# Side-chain preferences of a minibinder against an archaeal thioesterase domain protein

The target is a thioesterase domain protein from Archaea, and the sequence used here may be one domain of it. Its binding site combines an exposed strand edge, one face of a helix and the neighbouring loops.

Target sequence: MAVSVLDSYVESTERIQPDQANNDGNIHGGETVRLMDELAAIAAMTIAGTTCVTAHIGSVDFQHPIPVGDVAKLSAYVYETGNRSLGVRVTVESRNPRDTEAMPATSACFTMVAVNENEDDNDSVALPSIVPQTDRGEHLVETVPC

Starting minibinder, 70 residues: RPVEIDMRVLDDKPDAAEDYFRAQLPPAATLDRDGNRFTLTIPADEFHDALKKLDFAEVQGAGFSSLAST

A model of the two together, with the target as the first chain:
Amino acid sequence: MAVSVLDSYVESTERIQPDQANNDGNIHGGETVRLMDELAAIAAMTIAGTTCVTAHIGSVDFQHPIPVGDVAKLSAYVYETGNRSLGVRVTVESRNPRDTEAMPATSACFTMVAVNENEDDNDSVALPSIVPQTDRGEHLVETVPC
Amino acid sequence: RPVEIDMRVLDDKPDAAEDYFRAQLPPAATLDRDGNRFTLTIPADEFHDALKKLDFAEVQGAGFSSLAST
Repeated sequence: MAVSVLDSYVESTERIQPDQANNDGNIHGGETVRLMDELAAIAAMTIAGTTCVTAHIGSVDFQHPIPVGDVAKLSAYVYETGNRSLGVRVTVESRNPRDTEAMPATSACFTMVAVNENEDDNDSVALPSIVPQTDRGEHLVETVPC
Repeated sequence: RPVEIDMRVLDDKPDAAEDYFRAQLPPAATLDRDGNRFTLTIPADEFHDALKKLDFAEVQGAGFSSLAST
């Protein structure tokens, strides 16, 4: 069974608040990772159809700070699946809401694991494979830096 | 089930990053270091609370940067 990489694609938009910030007026780095983890779980569960938990976060890259008051746009997609694992690419852009240009801010590669709640042996379902299906999907898969 | 976080500190001062992580991580977490590469292993039931205390940008202010320079 196969699904399009675009079927996994999800976005979230937040305006960064003072209670999310460090003393420098920028979002706390761990808070950024927490938001990314929540979106990664949504992307993974969309494909797996069951609860997914985080096993590994790699290639975390903090390129630019995200100031309080900026709009953070998070995006996530599943770029591959294993037996019970899903690779999720998560990126964060920031933009002053008065500007049209966004800046790449943070990115990471998440390994999510599909778990069976209330499972017996007959309830295991194989994860679908990820296919590009479209030119946009092909671009996402070919360029994923995971 | 623990959560692993892999990162690279690109600053010339990875010892300061190690000191920061050891001070901020909960006792049940572990830190493994190989040069300027760090792996944090955090129990799942403490993971989000630990994240609220870890300012990775503070460590990046000491040296995290994009791997695009490699």

All structures and effects on binding described here are computed, not measured.

In the starting model, the binder's first strand pairs with the target's strand at Ala55 and Ile57. Phe47, His48 and Leu51 of binder helix 2 lie along the target helix that carries Gly30, Val33, Arg34 and Asp37. A binder loop then passes target His28 and leads into helix 3, where Phe56 sits among target Gly29, Gly30, Val33 and Phe62. Each candidate is made from the running best and compared with it, beginning with this design.

## The helix face, the strand edge and the connecting loop

The binder mutations Leu51→Val and Phe56→Ser together are predicted to be severely damaging. Leu51 originally covers target Gly30, Val33 and Arg34, next to the patch occupied by Phe56, and with both shortened the binder cannot be placed reliably. Loss of nonpolar surface is a likely cause, though this candidate cannot separate the two mutations.

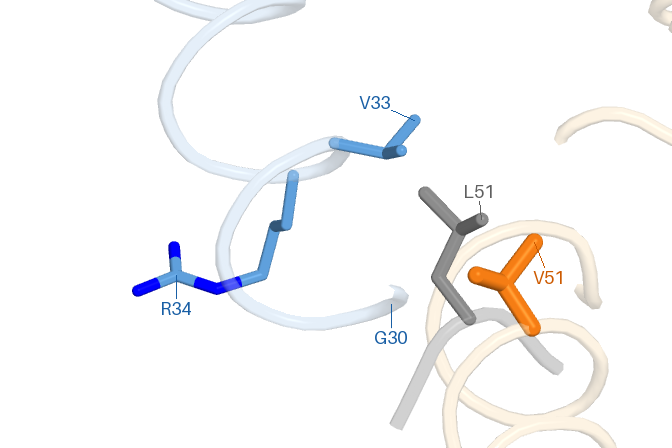
Binder Leu51→Val beside target Gly30, Val33 and Arg34, with the old side chain in gray, the new one in orange and target residues in blue. The close-ups each come from a single predicted structure, whose polar contacts are dashed; the text goes by what most predictions agree on, which may be fewer bonds.

Lys53→Asp is predicted to be tolerated, with no real gain, so the starting design stays. The lysine in this binder loop has no consistent partner, and aspartate only grazes target His28. Such loose contact may explain why reversing the charge matters so little.

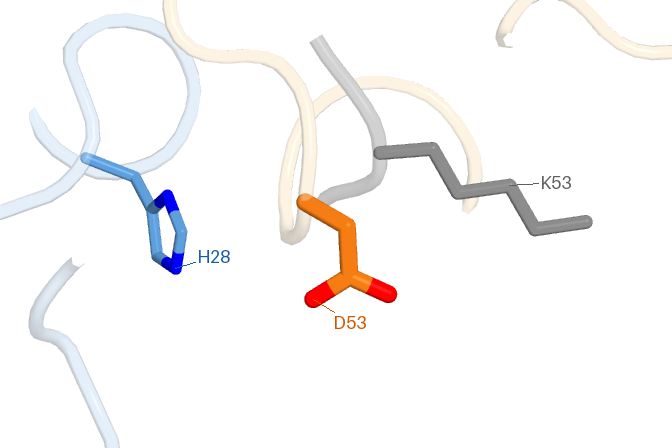
Binder Lys53→Asp near target His28.

In the first strand, Val3→Phe is predicted to be strongly damaging. Valine rests against target Thr54 and Ile57, whereas the phenylalanine variant has no dependable bound arrangement. A compact, β-branched residue suits a strand, and the larger ring probably does not fit where the two chains pair.

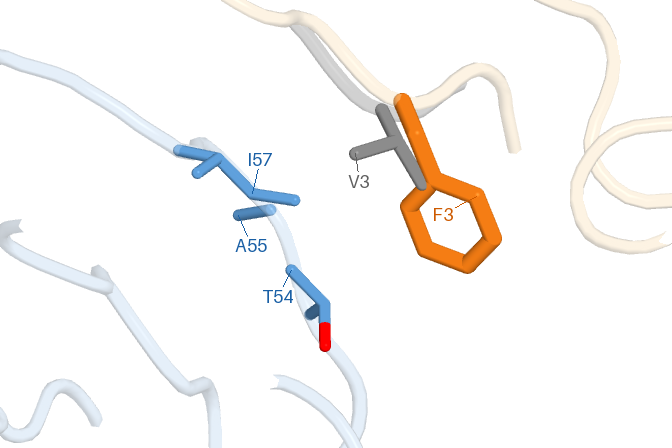
Binder Val3→Phe with target Thr54, Ala55 and Ile57.

The prediction for Asp55→Thr is that it is tolerated, and the running best is unchanged. In the binder loop, aspartate hydrogen-bonds to target Asn22 and the backbone of Gly29 while leaning on His28. Threonine keeps only the His28 contact, which suggests that those hydrogen bonds are dispensable when another small polar residue takes the position.

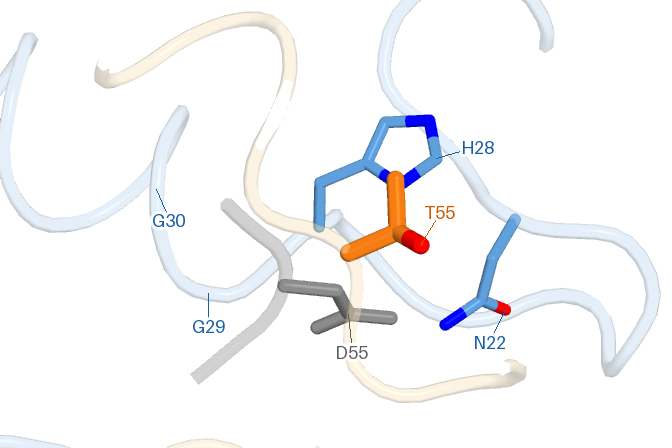
Binder Asp55→Thr among target Asn22, His28, Gly29 and Gly30.

## Helix 3 and the patch around target Phe62

Phe56→His is predicted to be damaging. Phenylalanine contacts target Gly29, Gly30, Val33 and Phe62, but histidine holds none of them steadily. The binder shifts, bringing its Leu67 against target Phe62. A polar imidazole appears to be a poor match for this largely nonpolar patch.

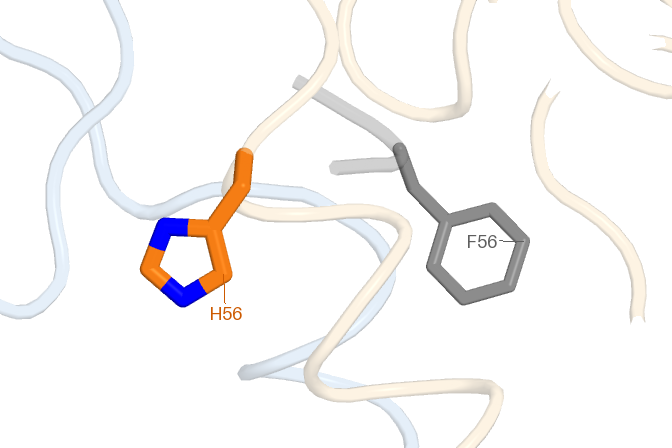
Binder Phe56→His, with the old binder laid onto the new pose and no target residue near enough to be drawn.

At the next position, Ala57→Gly is predicted to be advantageous and becomes the running best. Alanine makes no lasting contact, while glycine brushes target Gly29 and Phe62, and binder Gln60 gains a hydrogen bond to the backbone of target Val60. Glycine usually costs helix stability, but removing the methyl group may let helix 3 settle closer to the target.

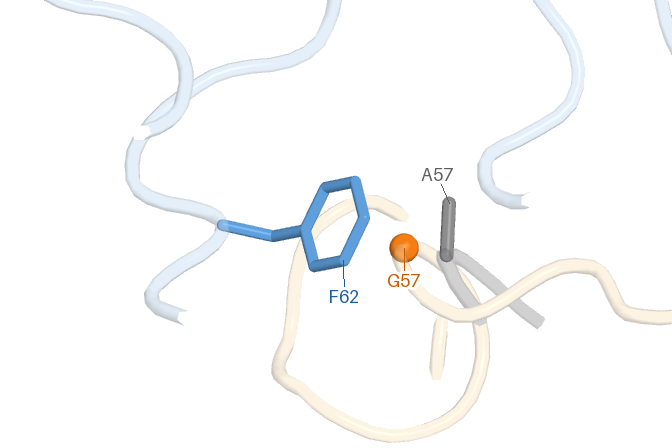
Binder Ala57→Gly beside target Phe62.

Phe56→Ile is also advantageous in the prediction and is carried forward with Gly57. Isoleucine keeps target Gly30 and Phe62 but gives up Gly29 and Val33. Around it, binder Leu51 gains a backbone hydrogen bond with target Glu31, binder Lys52 meets target Arg34, and binder Asp55 hydrogen-bonds to target His28. The backbone bonds from binder Lys52 and Leu54 to that histidine disappear, as does the contact of binder Glu4 with target His56. Since isoleucine itself touches less, the benefit may come from the way a smaller nonpolar side chain lets its neighbours reseat.

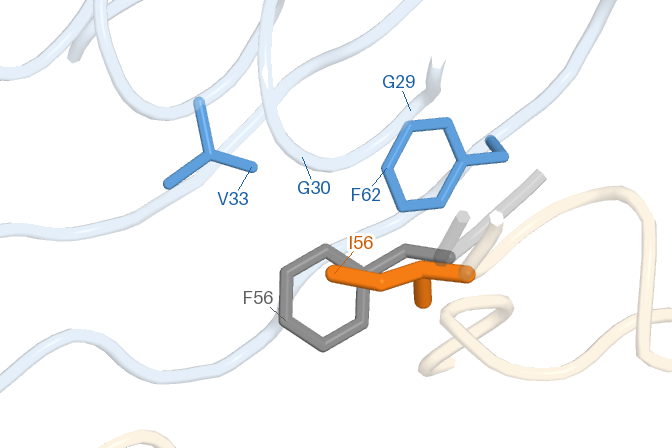
Binder Phe56→Ile with target Gly29, Gly30, Val33 and Phe62.

Made together, Asp6→Ser and Ile56→Met are predicted to be advantageous, and both enter the running best. In the first strand, serine keeps the hydrogen bond to target His56 and the backbone pairing with Ile57, but lacks aspartate's packing against His56. Binder Val3 also loses touch with target Ile57. Methionine regains target Gly29 and Val33 while retaining Gly30 and Phe62. Its flexible nonpolar chain plausibly follows this surface well, although the gain belongs to the pair.

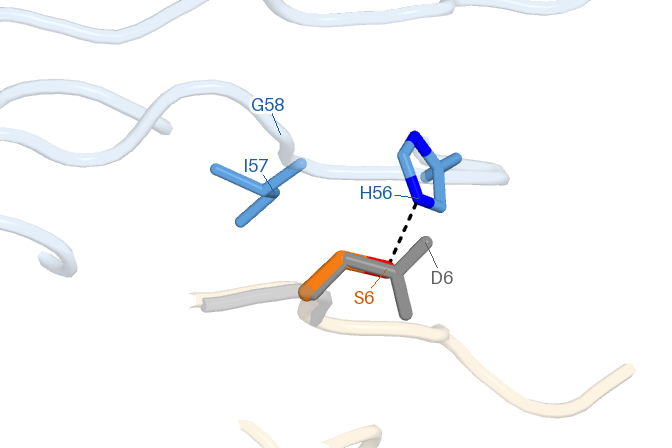
Binder Asp6→Ser alongside target His56, Ile57 and Gly58.

## Around target His28 and the adjoining helix

Lys52→Tyr, at the end of binder helix 2, is predicted to be highly damaging. Lysine lies against target Arg34, whereas tyrosine only skims Asp19 and Glu31. The backbone bond between binder Leu51 and target Glu31 is lost, and renewed contact between binder Glu4 and target His56 does not compensate. The rigid ring may disturb the way the two helices meet, and losing a positive charge near acidic residues could add to the cost.

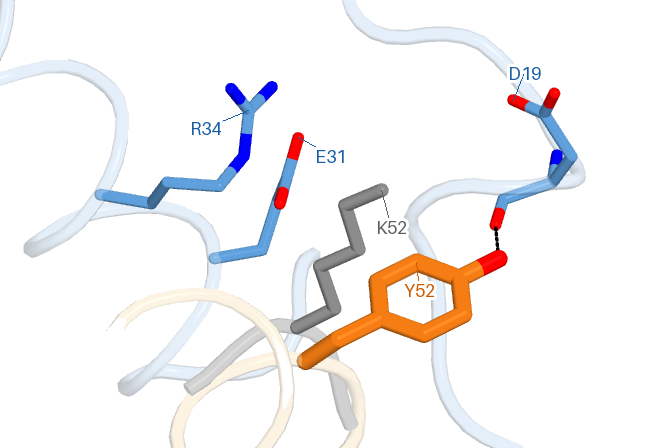
Binder Lys52→Tyr near target Asp19, Glu31 and Arg34.

Lys53→Arg is predicted to be neutral and is not kept. In the current running best, this loop lysine rests on target His28. Arginine preserves that contact and adds a backbone hydrogen bond to the same residue, while binder Glu4 touches target His56. The two long, positive side chains seem interchangeable despite the added contacts.

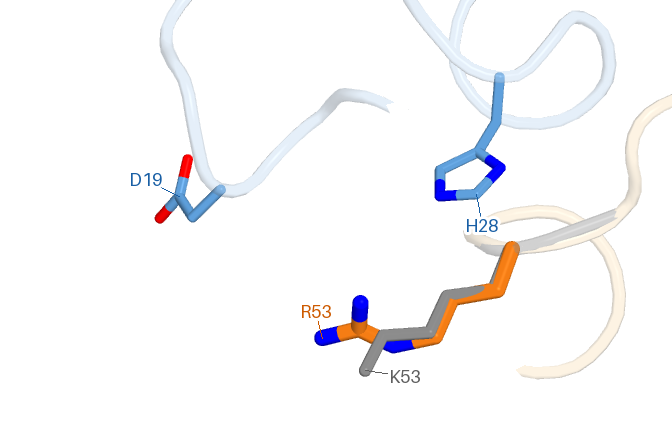
Binder Lys53→Arg with target Asp19 and His28.

A strongly damaging effect is predicted for Met56→Tyr. Tyrosine still reaches target Gly29, Gly30 and Phe62, but not Val33. Binder Leu51 loses its backbone bond with target Glu31, and target His28 loses both its contact with binder Lys53 and its hydrogen bond with binder Asp55. A bulky ring with a polar hydroxyl probably fits the patch badly enough to displace the neighbouring loop.

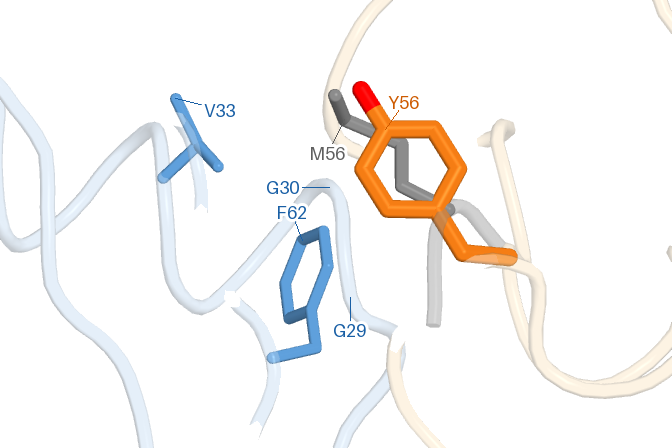
Binder Met56→Tyr among target Gly29, Gly30, Val33 and Phe62.

## The paired strands and the flanking contacts

Ser6→Glu is predicted to be tolerated, and serine stays. Glutamate gives up the hydrogen bond to target His56 but maintains the backbone pairing with Ile57. The main chain appears to matter more than the side chain at this strand position.

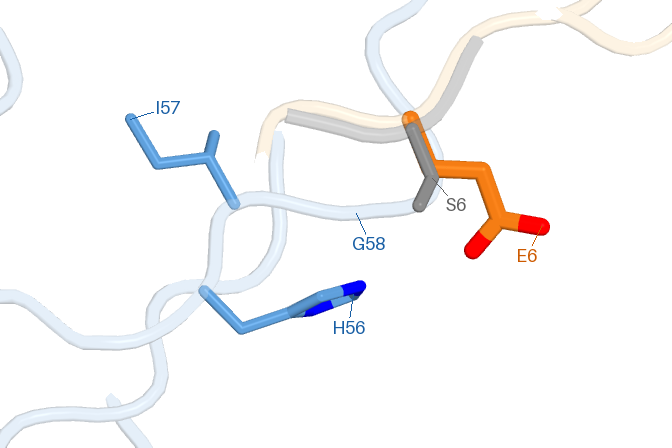
Binder Ser6→Glu beside target His56, Ile57 and Gly58.

The combination of Lys52→Val and Gln60→His is predicted to be severely damaging. Valine trades lysine's packing against target Arg34 for glancing contacts with His28, Glu31 and Arg34. In helix 3, histidine loses glutamine's hydrogen bonds to the backbone of target Val60 and Phe62, along with its packing against Phe62. Binder Phe47 and Lys53 also part from target Asp37 and His28, respectively, and binder Leu51 loses its bond to target Glu31, though binder Glu4 regains target His56. Either mutation, or both, could be responsible.

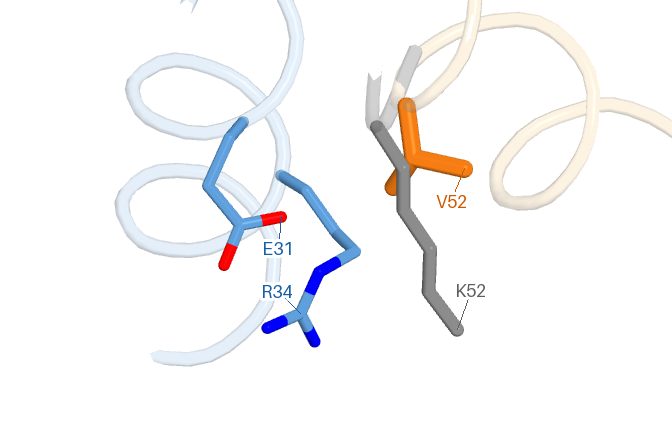
Binder Lys52→Val with target Glu31 and Arg34.

Glu4→Ser is tolerated in the prediction and leaves the running best as it is. Backbone pairing with target Ala55 and Ile57 persists. The new serine hydrogen-bonds to target His56 while binder Ser6 stops doing so, which looks like an even exchange of partners.

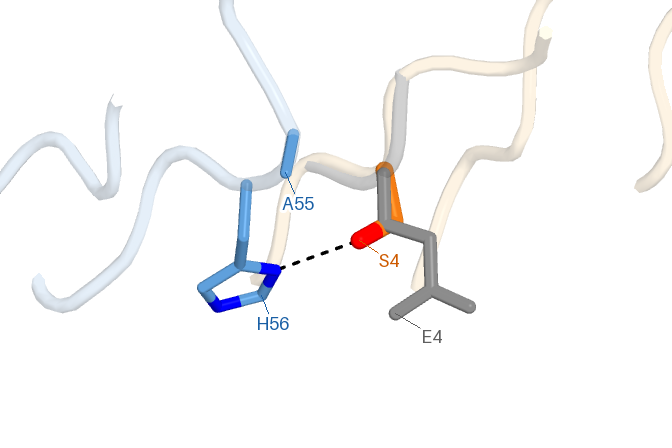
Binder Glu4→Ser next to target Ala55 and His56.

Ser6→Asp with Phe64→Ala is predicted to be neutral overall, and neither is carried forward. Aspartate keeps serine's hydrogen bonds and restores packing against target His56, and binder Val3 again touches target Ile57. Alanine, in the loop after helix 3, loses phenylalanine's contacts with target Phe62, His64 and Pro65. Those outer contacts may contribute little, or the two mutations may offset each other.

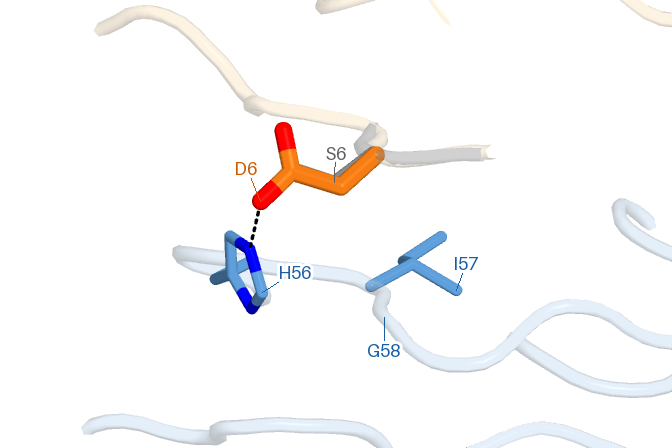
Binder Ser6→Asp with target His56, Ile57 and Gly58.

Arg1→Gln and Leu51→Val are together predicted to be tolerated, without displacing the running best. At the binder's N-terminus, glutamine drops arginine's faint contacts with target Val53 and Val113. Valine keeps target Gly30 but no longer reaches Val33 or Arg34. The backbone bond with target Glu31 passes to binder Lys52, which leaves target Arg34, and binder Val3 and Glu4 pick up target Ile57 and His56, respectively. This tolerance points toward Phe56→Ser as the larger problem in the earlier pair containing Leu51→Val, although the surrounding sequence differs.

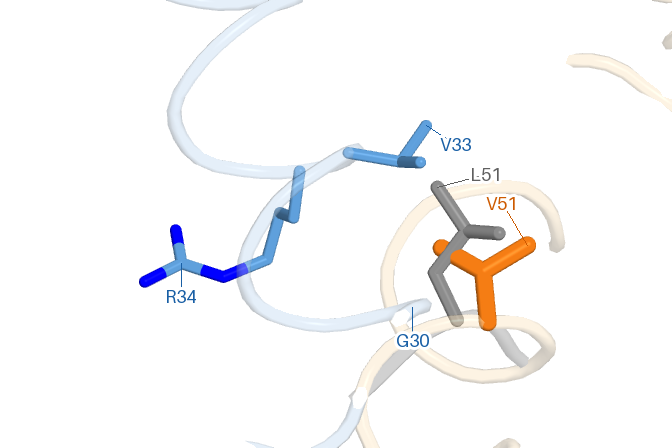
Binder Leu51→Val facing target Gly30, Val33 and Arg34.

Glu4→Met is predicted to be neutral, so glutamate remains. Both residues make the same backbone hydrogen bonds with target Ala55 and Ile57. Acidic, small polar and nonpolar side chains all fare alike here, consistent with a position that binds through its main chain.

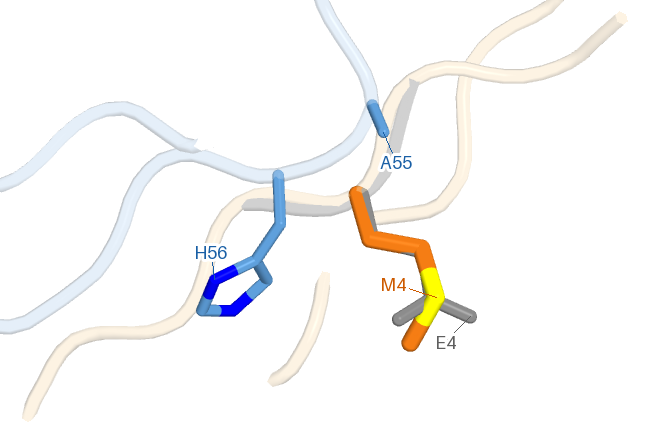
Binder Glu4→Met beside target Ala55 and His56.

## The turn into helix 3

Gly57→Ile is predicted to be highly damaging. Isoleucine presses against target Gly29 and Phe62, which glycine only brushes. Binder Lys53 loses target His28, while binder Glu4 gains target His56. Given that glycine also outperforms alanine, a side chain here probably acts as a wedge, making local contact at the expense of the wider fit.

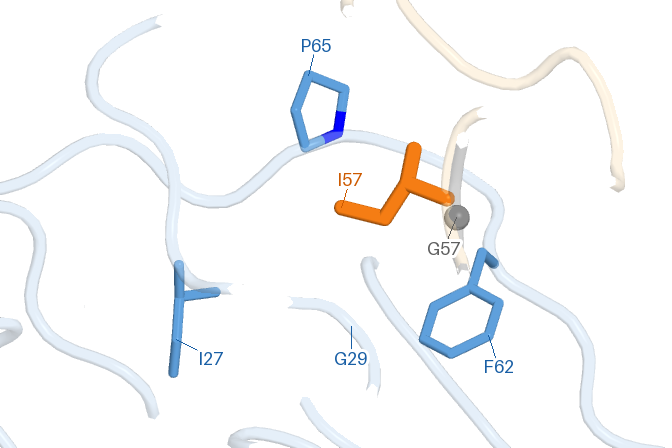
Binder Gly57→Ile among target Ile27, Gly29, Phe62 and Pro65.

For Asp55→Leu, the predicted effect is strongly damaging. Aspartate's hydrogen bonds to target Asn22 and His28 give way to packing against Gly29 and Gly30. Again binder Lys53 leaves target His28 and binder Glu4 meets target His56. Because threonine is tolerated in the starting design without aspartate's hydrogen bonds, leucine's size and nonpolar character may matter more than the lost bonds alone.

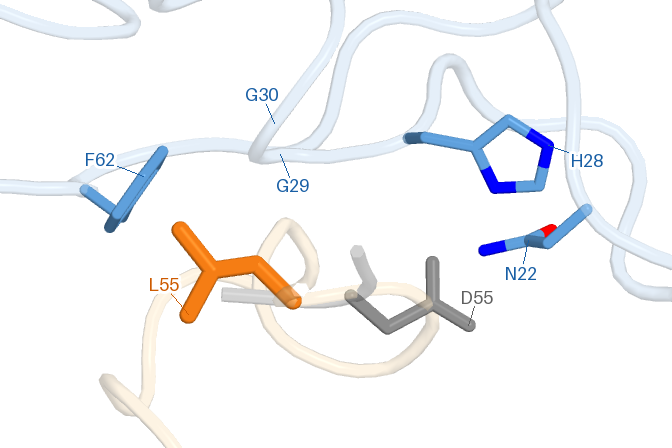
Binder Asp55→Leu with target Asn22, His28, Gly29, Gly30 and Phe62.

## The whole interface

The best design overall carries Asp6→Ser, Phe56→Met and Ala57→Gly. The combination is predicted to be strongly advantageous relative to the start, and its interface is modelled with confidence.

Final sequence: RPVEISMRVLDDKPDAAEDYFRAQLPPAATLDRDGNRFTLTIPADEFHDALKKLDMGEVQGAGFSSLAST

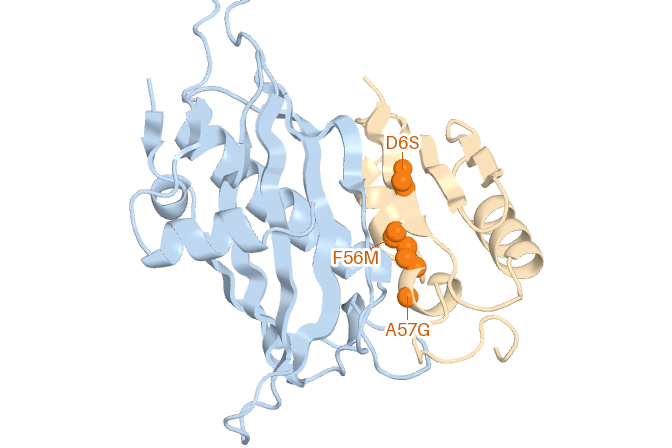
The whole final complex, with the target in pale blue, the binder in pale orange and the side chains that differ from the start as orange spheres.

The predictions favor a binder that pairs a strand with target Ala55 and Ile57. Binder positions 4 and 6 supply the backbone hydrogen bonds and accept varied side chains, while Val3 and Ile5 provide compact nonpolar packing. Along the target helix, binder Phe47, His48, Leu51 and Lys52 carry the contacts. Lysine is the preferred residue of those tried at 52, and valine can be accommodated at 51, while positions 5, 47 and 48 are untested.

At the patch formed by target Gly29, Gly30, Val33 and Phe62, the predictions favor a nonpolar, non-aromatic residue at binder position 56, methionine or isoleucine, followed by glycine at 57. In the preceding loop, a small polar residue suits position 55, and position 53 is permissive. Binder Gln60 is worth retaining for its hydrogen bonds to the target backbone, though its contribution is not isolated. The changes to avoid for predicted binding are a large ring at binder position 3 or 52, leucine at 55, a polar or hydroxyl-bearing side chain at 56, and added bulk at 57.